User: The target is a ParB/Sulfiredoxin domain-containing protein: MRLLHAHERVDPALLDRTADEVRRDGFLKKPILVADVDYVILDGHHRYEALRALGCRRVPAYLIDYLSDVVQIGLWPEAPVKEITKEEVLRRGLADDPFPPKTTRHTLRVTLEDVFTDLEDLF

The starting design, a 78-residue minibinder, is the first reference: QRNEFAPIPFEIARRVLRRLREQFPDLVPAAVRYLDDPDGDPRIYIGLAYGLDADGRPVELAFSADADDDDVTFRRLR

Expert: All structures and binding outcomes here are computed predictions, with no experiments behind them.

User: Can you tell me whether Ala30 to Lys in the binder improves or worsens predicted binding?

Expert: It worsens it greatly. Ala30, on the first strand, makes a backbone hydrogen bond with target Asp65 and sits against target Val70 and Val110. With lysine, the binder has no reliable placement. A long, charged side chain probably fits poorly beside those valines.

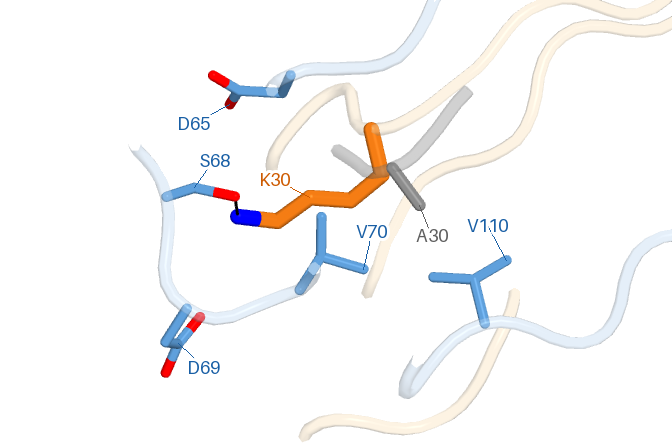
Ala30 to Lys, with the old side chain gray, the new one orange, and target Asp65, Ser68, Asp69, Val70 and Val110 blue. Only one of the repeated predictions is pictured each time, with dashes for its possible hydrogen bonds; the text goes by what most predictions agree on, which may be fewer bonds.

User: Does Ala6 to Gln with Tyr50 to Gly make this a better binder in the predictions?

Expert: No, a far worse one. Ala6, in the opening loop, has no steady contact, while Tyr50, on the second strand, lies against target Tyr62 and Leu112. The variant's pose is uncertain. Losing the aromatic ring is a plausible cause, but the two substitutions are not separated.

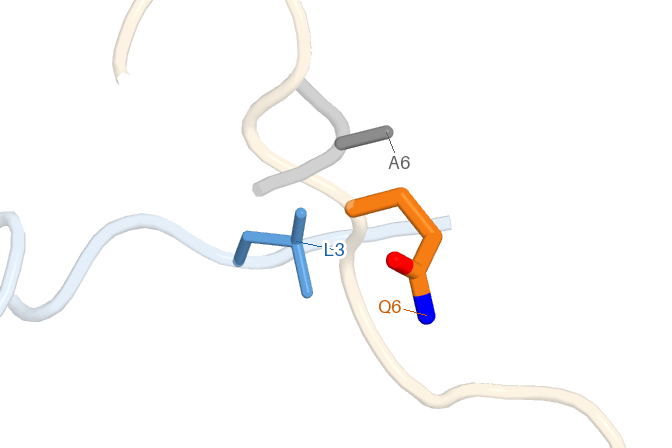
Ala6 to Gln near target Leu3, with the variant laid onto the reference pose.

User: Does Arg33 to Val reduce the binder's predicted affinity?

Expert: Yes, it reduces it. Arg33, on the first strand, rests on target Tyr62 and Val115 and forms a salt bridge with target Glu113. No dependable complex emerges with valine, which may be too short to cover the same surface.

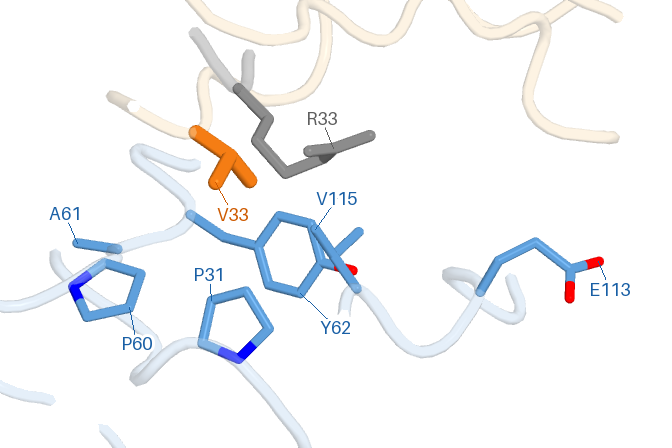
Arg33 to Val, with target residues including Tyr62, Glu113 and Val115.

User: Does Val32 to Ile bring stronger modelled binding than the reference has?

Expert: No, it roughly matches the reference. This first-strand position keeps its backbone hydrogen bond with target Leu63, and the larger isoleucine adds packing there. Elsewhere, binder Ile8 gains a hydrogen bond to target Tyr39, binder Arg14 loses one to target Asp36, and binder Phe10 trades target Leu4 and Leu63 for Asp36 and Val37. These shifts may cancel out, and Val32 stays.

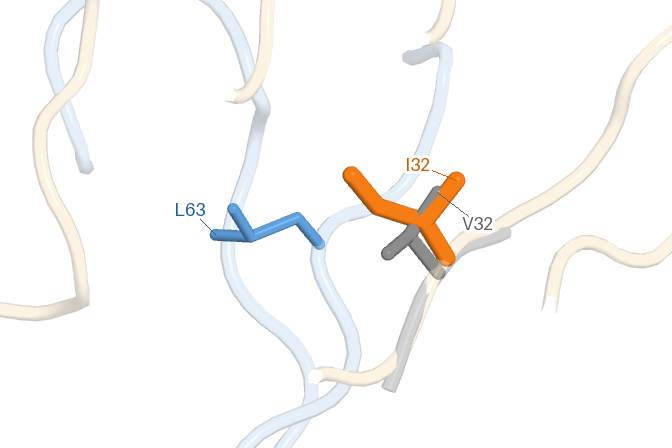
Val32 to Ile beside target Leu63.

User: Determine whether predicted binding rises after binder Asp36 to Ile.

Expert: No, it falls. This loop aspartate has no stable contact with the target, and the isoleucine variant cannot be placed with confidence. The contacts do not explain the loss.

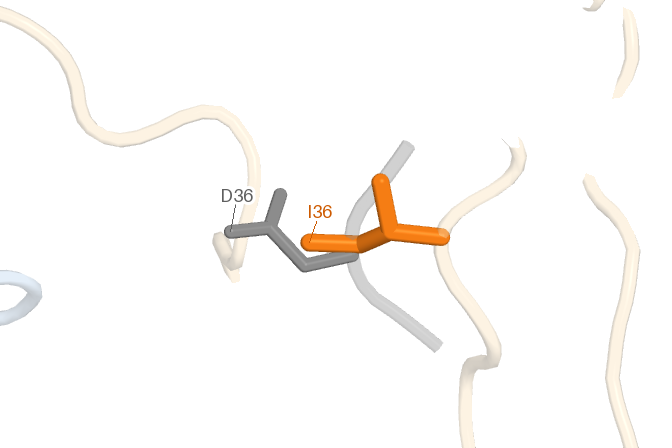
Binder Asp36 to Ile, with no target residue close enough to draw.

User: Is predicted binding worse or better with Tyr50 to Phe?

Expert: Worse. Phenylalanine retains the ring that meets target Tyr62 and Leu112 in the reference, yet the binding arrangement becomes uncertain. Only the hydroxyl is removed, so it seems to matter, although no hydrogen bond to the target accounts for that.

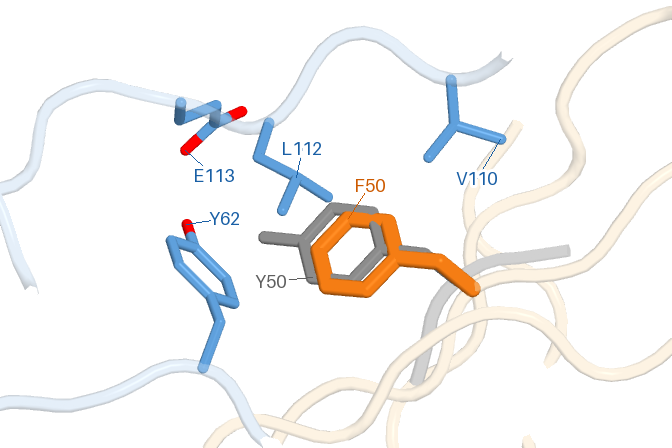
Tyr50 to Phe, with target Tyr62, Val110, Leu112 and Glu113.

User: Can you tell me whether Arg2 to Ser with Leu48 to Asp improves or worsens modelled binding?

Expert: The pair worsens it. Neither binder Arg2, in the opening loop, nor Leu48, on the second strand, touches the target consistently, and the variant finds no convincing pose. The effect may be indirect, since aspartate is generally poorly suited to strands.

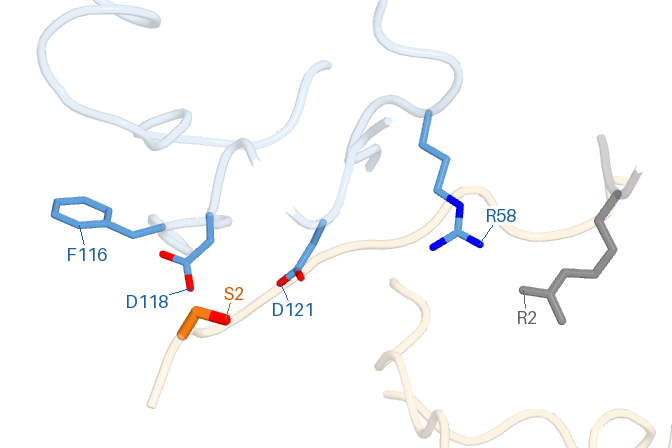
Arg2 to Ser, overlaid on the reference pose, with target Arg58, Phe116, Asp118 and Asp121.

User: Is Pro58 to Tyr expected to make this a better binder?

Expert: No, a much worse one. Pro58, on the third strand, only grazes target Val110. With tyrosine the complex is poorly defined, perhaps because a bulky ring is hard to accommodate there.

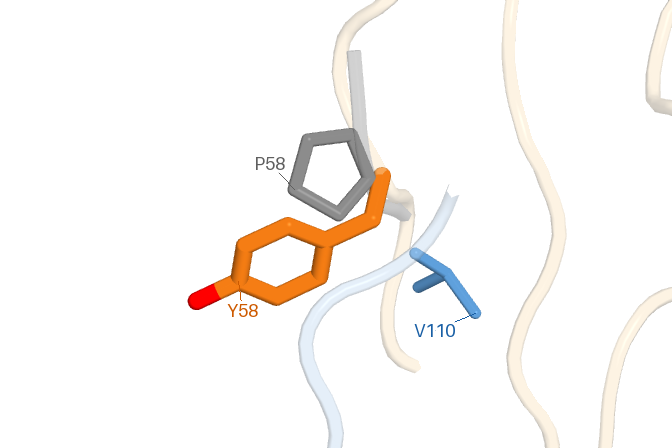
Pro58 to Tyr near target Val110, with the variant laid onto the reference pose.

User: Does Pro29 to Tyr reduce the computed affinity?

Expert: Yes, it does. Pro29, on the first strand, lightly touches target Asp65, Ser68 and Val70, and the variant lacks a trustworthy pose. Proline's rigidity may help position neighbouring Ala30 for its backbone hydrogen bond.

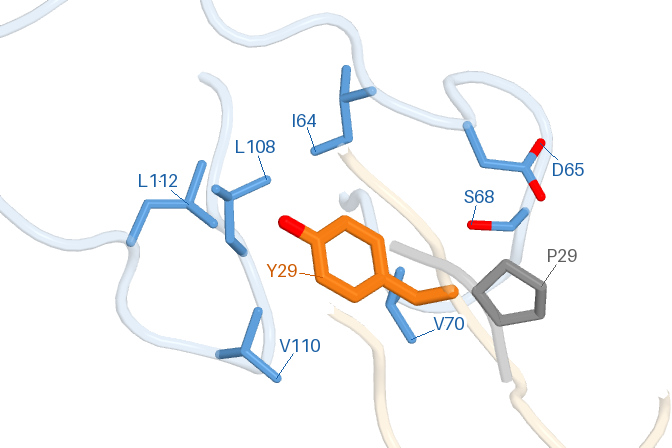
Pro29 to Tyr, with target residues including Asp65, Ser68 and Val70.

User: Does Ala31 to Leu give stronger predicted binding than the reference?

Expert: No, predicted binding weakens. Ala31 sits against target Leu112, between the two first-strand residues that hydrogen-bond to the target backbone. Leucine leaves the binder's position in doubt, possibly because its bulk holds the two backbones apart.

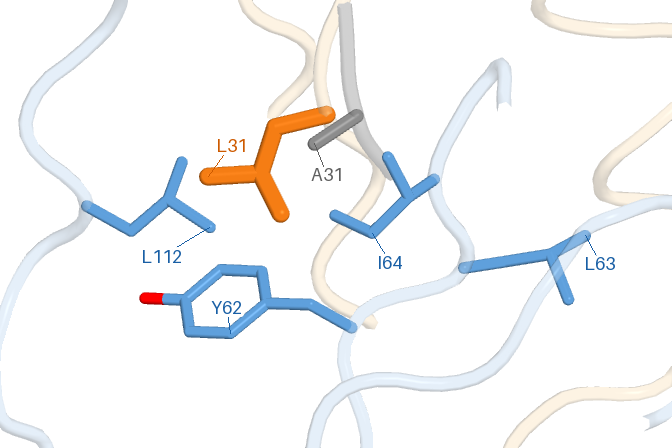
Ala31 to Leu, overlaid on the reference pose, with target Tyr62, Leu63, Ile64 and Leu112.

User: Determine whether modelled binding rises after Leu48 to Asp alone.

Expert: No, it falls, again without a reliable pose, so this substitution is harmful even without Arg2 to Ser. Since Leu48 has no steady target contact, a charge here may instead disturb the binder's own sheet.

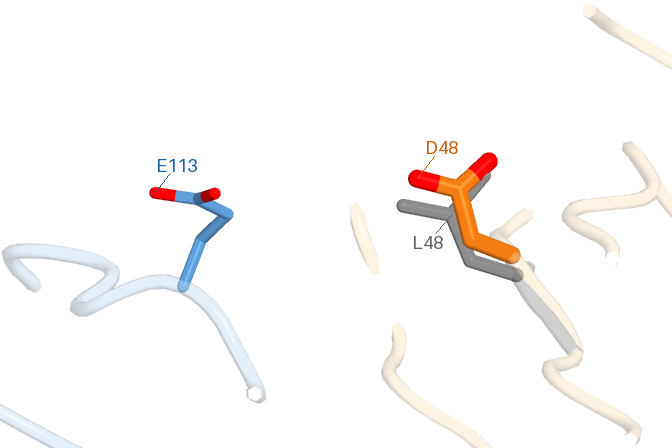
Leu48 to Asp, with target Glu113.

User: Is expected binding worse or better with Arg21 to Asp and Leu52 to Phe?

Expert: Worse. Arg21, on the helix, forms a salt bridge with target Asp65, and Leu52, on the second strand, nestles against target Arg109 and Val110. The variant has no clear placement. Charge repulsion from the aspartate or crowding by the ring could each contribute.

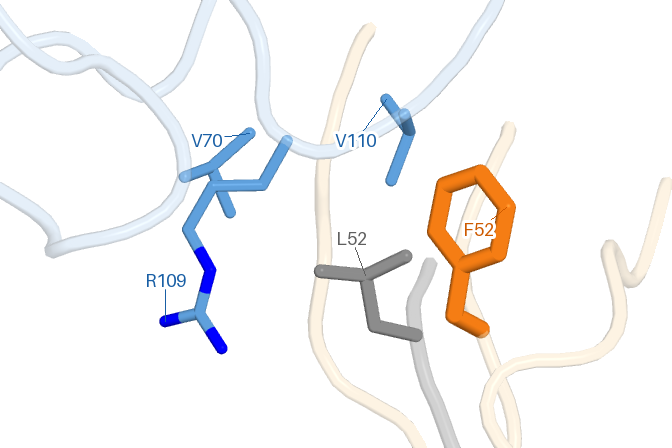
Leu52 to Phe, with target Val70, Arg109 and Val110.

User: Can you tell me whether Arg33 to Gln improves or worsens computed binding?

Expert: It worsens it. Arginine's contacts with target Tyr62, Val115 and Glu113 give way to an uncertain pose. Glutamine is shorter and may put a polar amide where the target prefers arginine's hydrocarbon stretch.

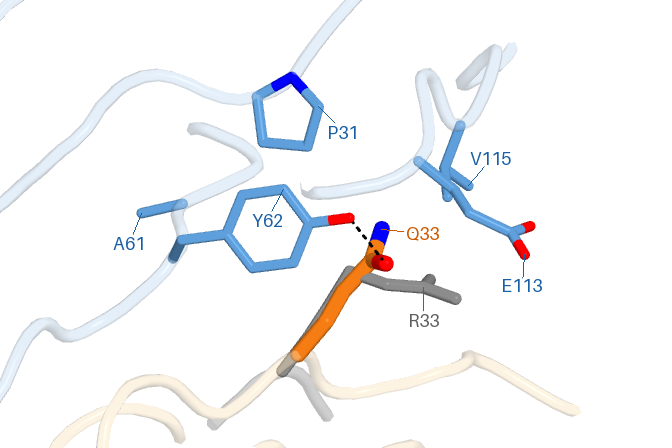
Arg33 to Gln, with target Pro31, Ala61, Tyr62, Glu113 and Val115.

User: Does Asn3 to Ala with Phe5 to Trp make a better binder, as modelled?

Expert: No, a worse one. In the opening loop, Asn3 has no lasting contact, while Phe5 lies across target Arg57, Arg58 and Val59. The variant cannot be positioned reliably. Tryptophan may be too large, but neither substitution can be blamed alone.

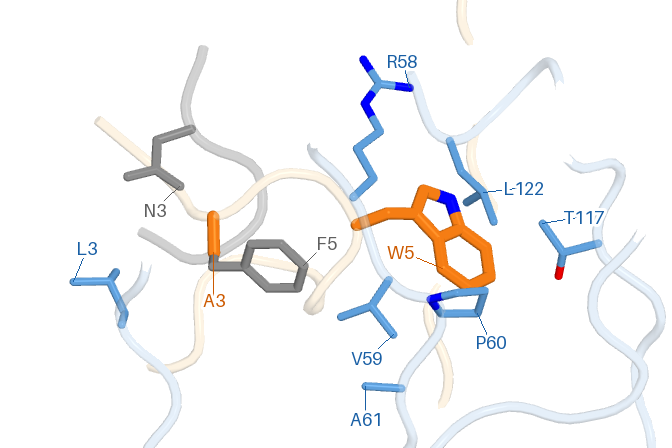
Phe5 to Trp and Asn3 to Ala, overlaid on the reference pose, with target residues including Arg58, Val59 and Pro60.

User: Does Arg33 to Met reduce the predicted affinity?

Expert: No, it leaves it about the same. Methionine keeps the packing against target Tyr62 and Val115 but gives up the salt bridge with target Glu113. Alongside valine and glutamine, this suggests that a long, flexible chain with nonpolar surface matters more here than charge. The reference keeps Arg33.

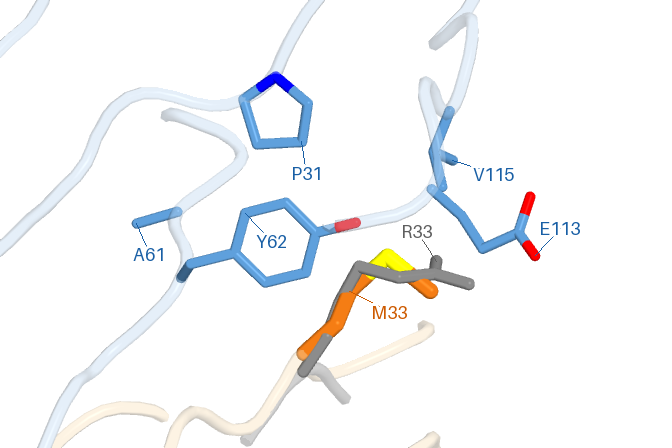
Arg33 to Met, with target Pro31, Ala61, Tyr62, Glu113 and Val115.

User: Does Glu4 to Phe bring stronger predicted binding than the reference has?

Expert: Yes, far stronger binding is predicted. Glu4, in the opening loop, only brushes target Arg57, and phenylalanine only brushes target Val59. Binder Leu17 gains contact with target Asp36, while binder Phe5 loses its packing against target Arg57. A nonpolar residue may suit this loop better, but these small shifts do not explain so large a gain. This variant becomes the reference.

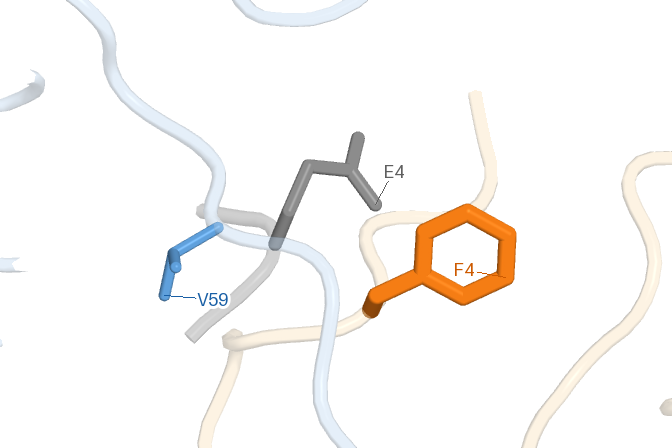
Glu4 to Phe near target Val59, with the previous binder laid onto the new pose.

User: Determine whether computed binding rises after Ala6 to Tyr.

Expert: Yes, it rises. Alanine makes no consistent contact, whereas tyrosine just reaches target Met1, Arg57 and Arg58. The contacts are light, but the ring may help the loop cover more of the target. Tyr6 joins Phe4 in the new reference.

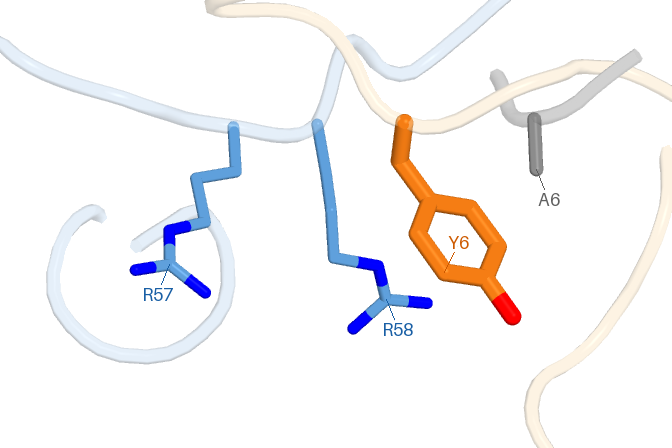
Ala6 to Tyr, with target Arg57 and Arg58.

User: Is predicted binding worse or better with Phe10 to Met and Pro58 to Thr?

Expert: Better. On the helix, Met10 keeps phenylalanine's contacts with target Asp36, Tyr39 and Leu63 but drops Leu4 and Val34. Thr58 sits against target Val110, which proline only skims, and adds a hydrogen bond to the backbone of target Thr111. Binder Tyr6 also settles onto target Val59. The new hydrogen bond and methionine's flexibility may both help, but their effects are not isolated. Both substitutions carry forward.

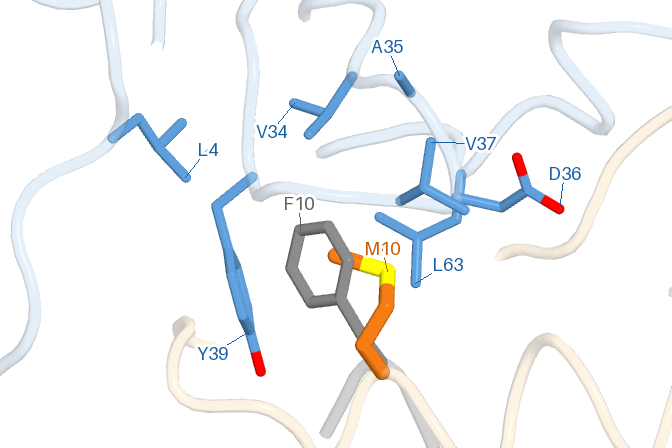
Phe10 to Met, with target residues including Leu4, Val34, Asp36, Tyr39 and Leu63.

User: Can you tell me whether Phe5 to Asn improves or worsens modelled binding?

Expert: Neither; it looks neutral. Phe5 now lies against target Met1, Arg57 and Arg58, while asparagine only grazes the two arginines. The backbone of binder Ile8 gains a hydrogen bond to target Tyr39, which may offset the lost packing. Phe5 stays.

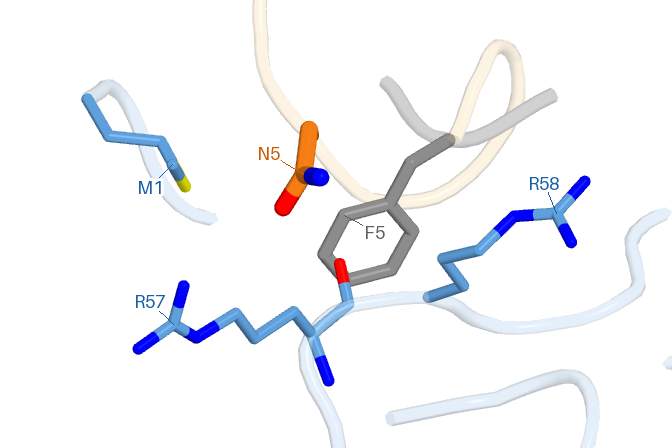
Phe5 to Asn near target Met1, Arg57 and Arg58, with the reference binder laid onto the new pose.

User: Which design is best overall?

Expert: The one combining Glu4 to Phe, Ala6 to Tyr, Phe10 to Met and Pro58 to Thr. Its interface is confidently modelled, and its predicted binding is far better than the starting design's.

Its sequence is: QRNFFYPIPMEIARRVLRRLREQFPDLVPAAVRYLDDPDGDPRIYIGLAYGLDADGRTVELAFSADADDDDVTFRRLR

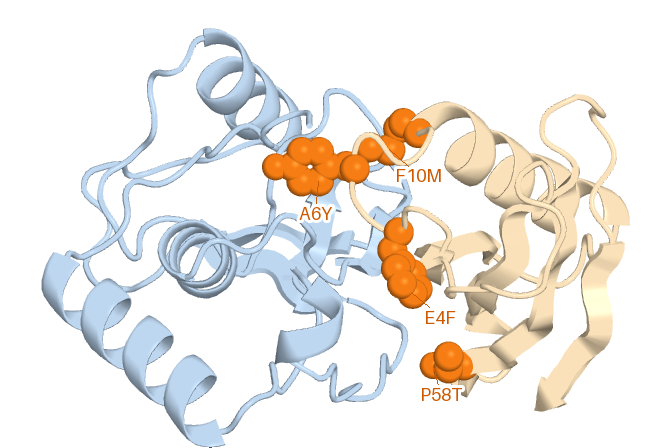
The final complex, with the target pale blue, the binder pale orange and the side chains that differ from the start as orange spheres.

User: What does this target want from a binder?

Expert: The predictions favor a strand paired with the target backbone, with binder Ala30 and Val32 bonding to target Asp65 and Leu63. Small side chains appear to suit binder positions 30 and 31, while 32 accepts valine or isoleucine. Position 33 does best with arginine or methionine lying against target Tyr62 and Val115. Its salt bridge seems dispensable, and in the final design binder Arg78 pairs with target Glu113 instead.

On the neighbouring strands, the favored design sets Tyr50 against target Tyr62 and Leu112, and Leu52 and Thr58 against target Val110. Its helix covers target Leu63 with Met10 and Ala13 and meets target Asp36 with Met10, Arg14 and Leu17. In the opening loop, aromatic residues are favored at positions 4 and 6, where Phe4 ends up against target Arg58 and Tyr6 against target Leu4, Tyr39 and Val59. In that setting, position 5 tolerates asparagine.

The predictions disfavor bulky replacements at binder positions 29 to 31, tyrosine at 58, valine or glutamine at 33, and removing the Tyr50 hydroxyl. They also disfavor isoleucine at binder position 36 and aspartate at 48, so a residue without steady target contact is not necessarily free to change.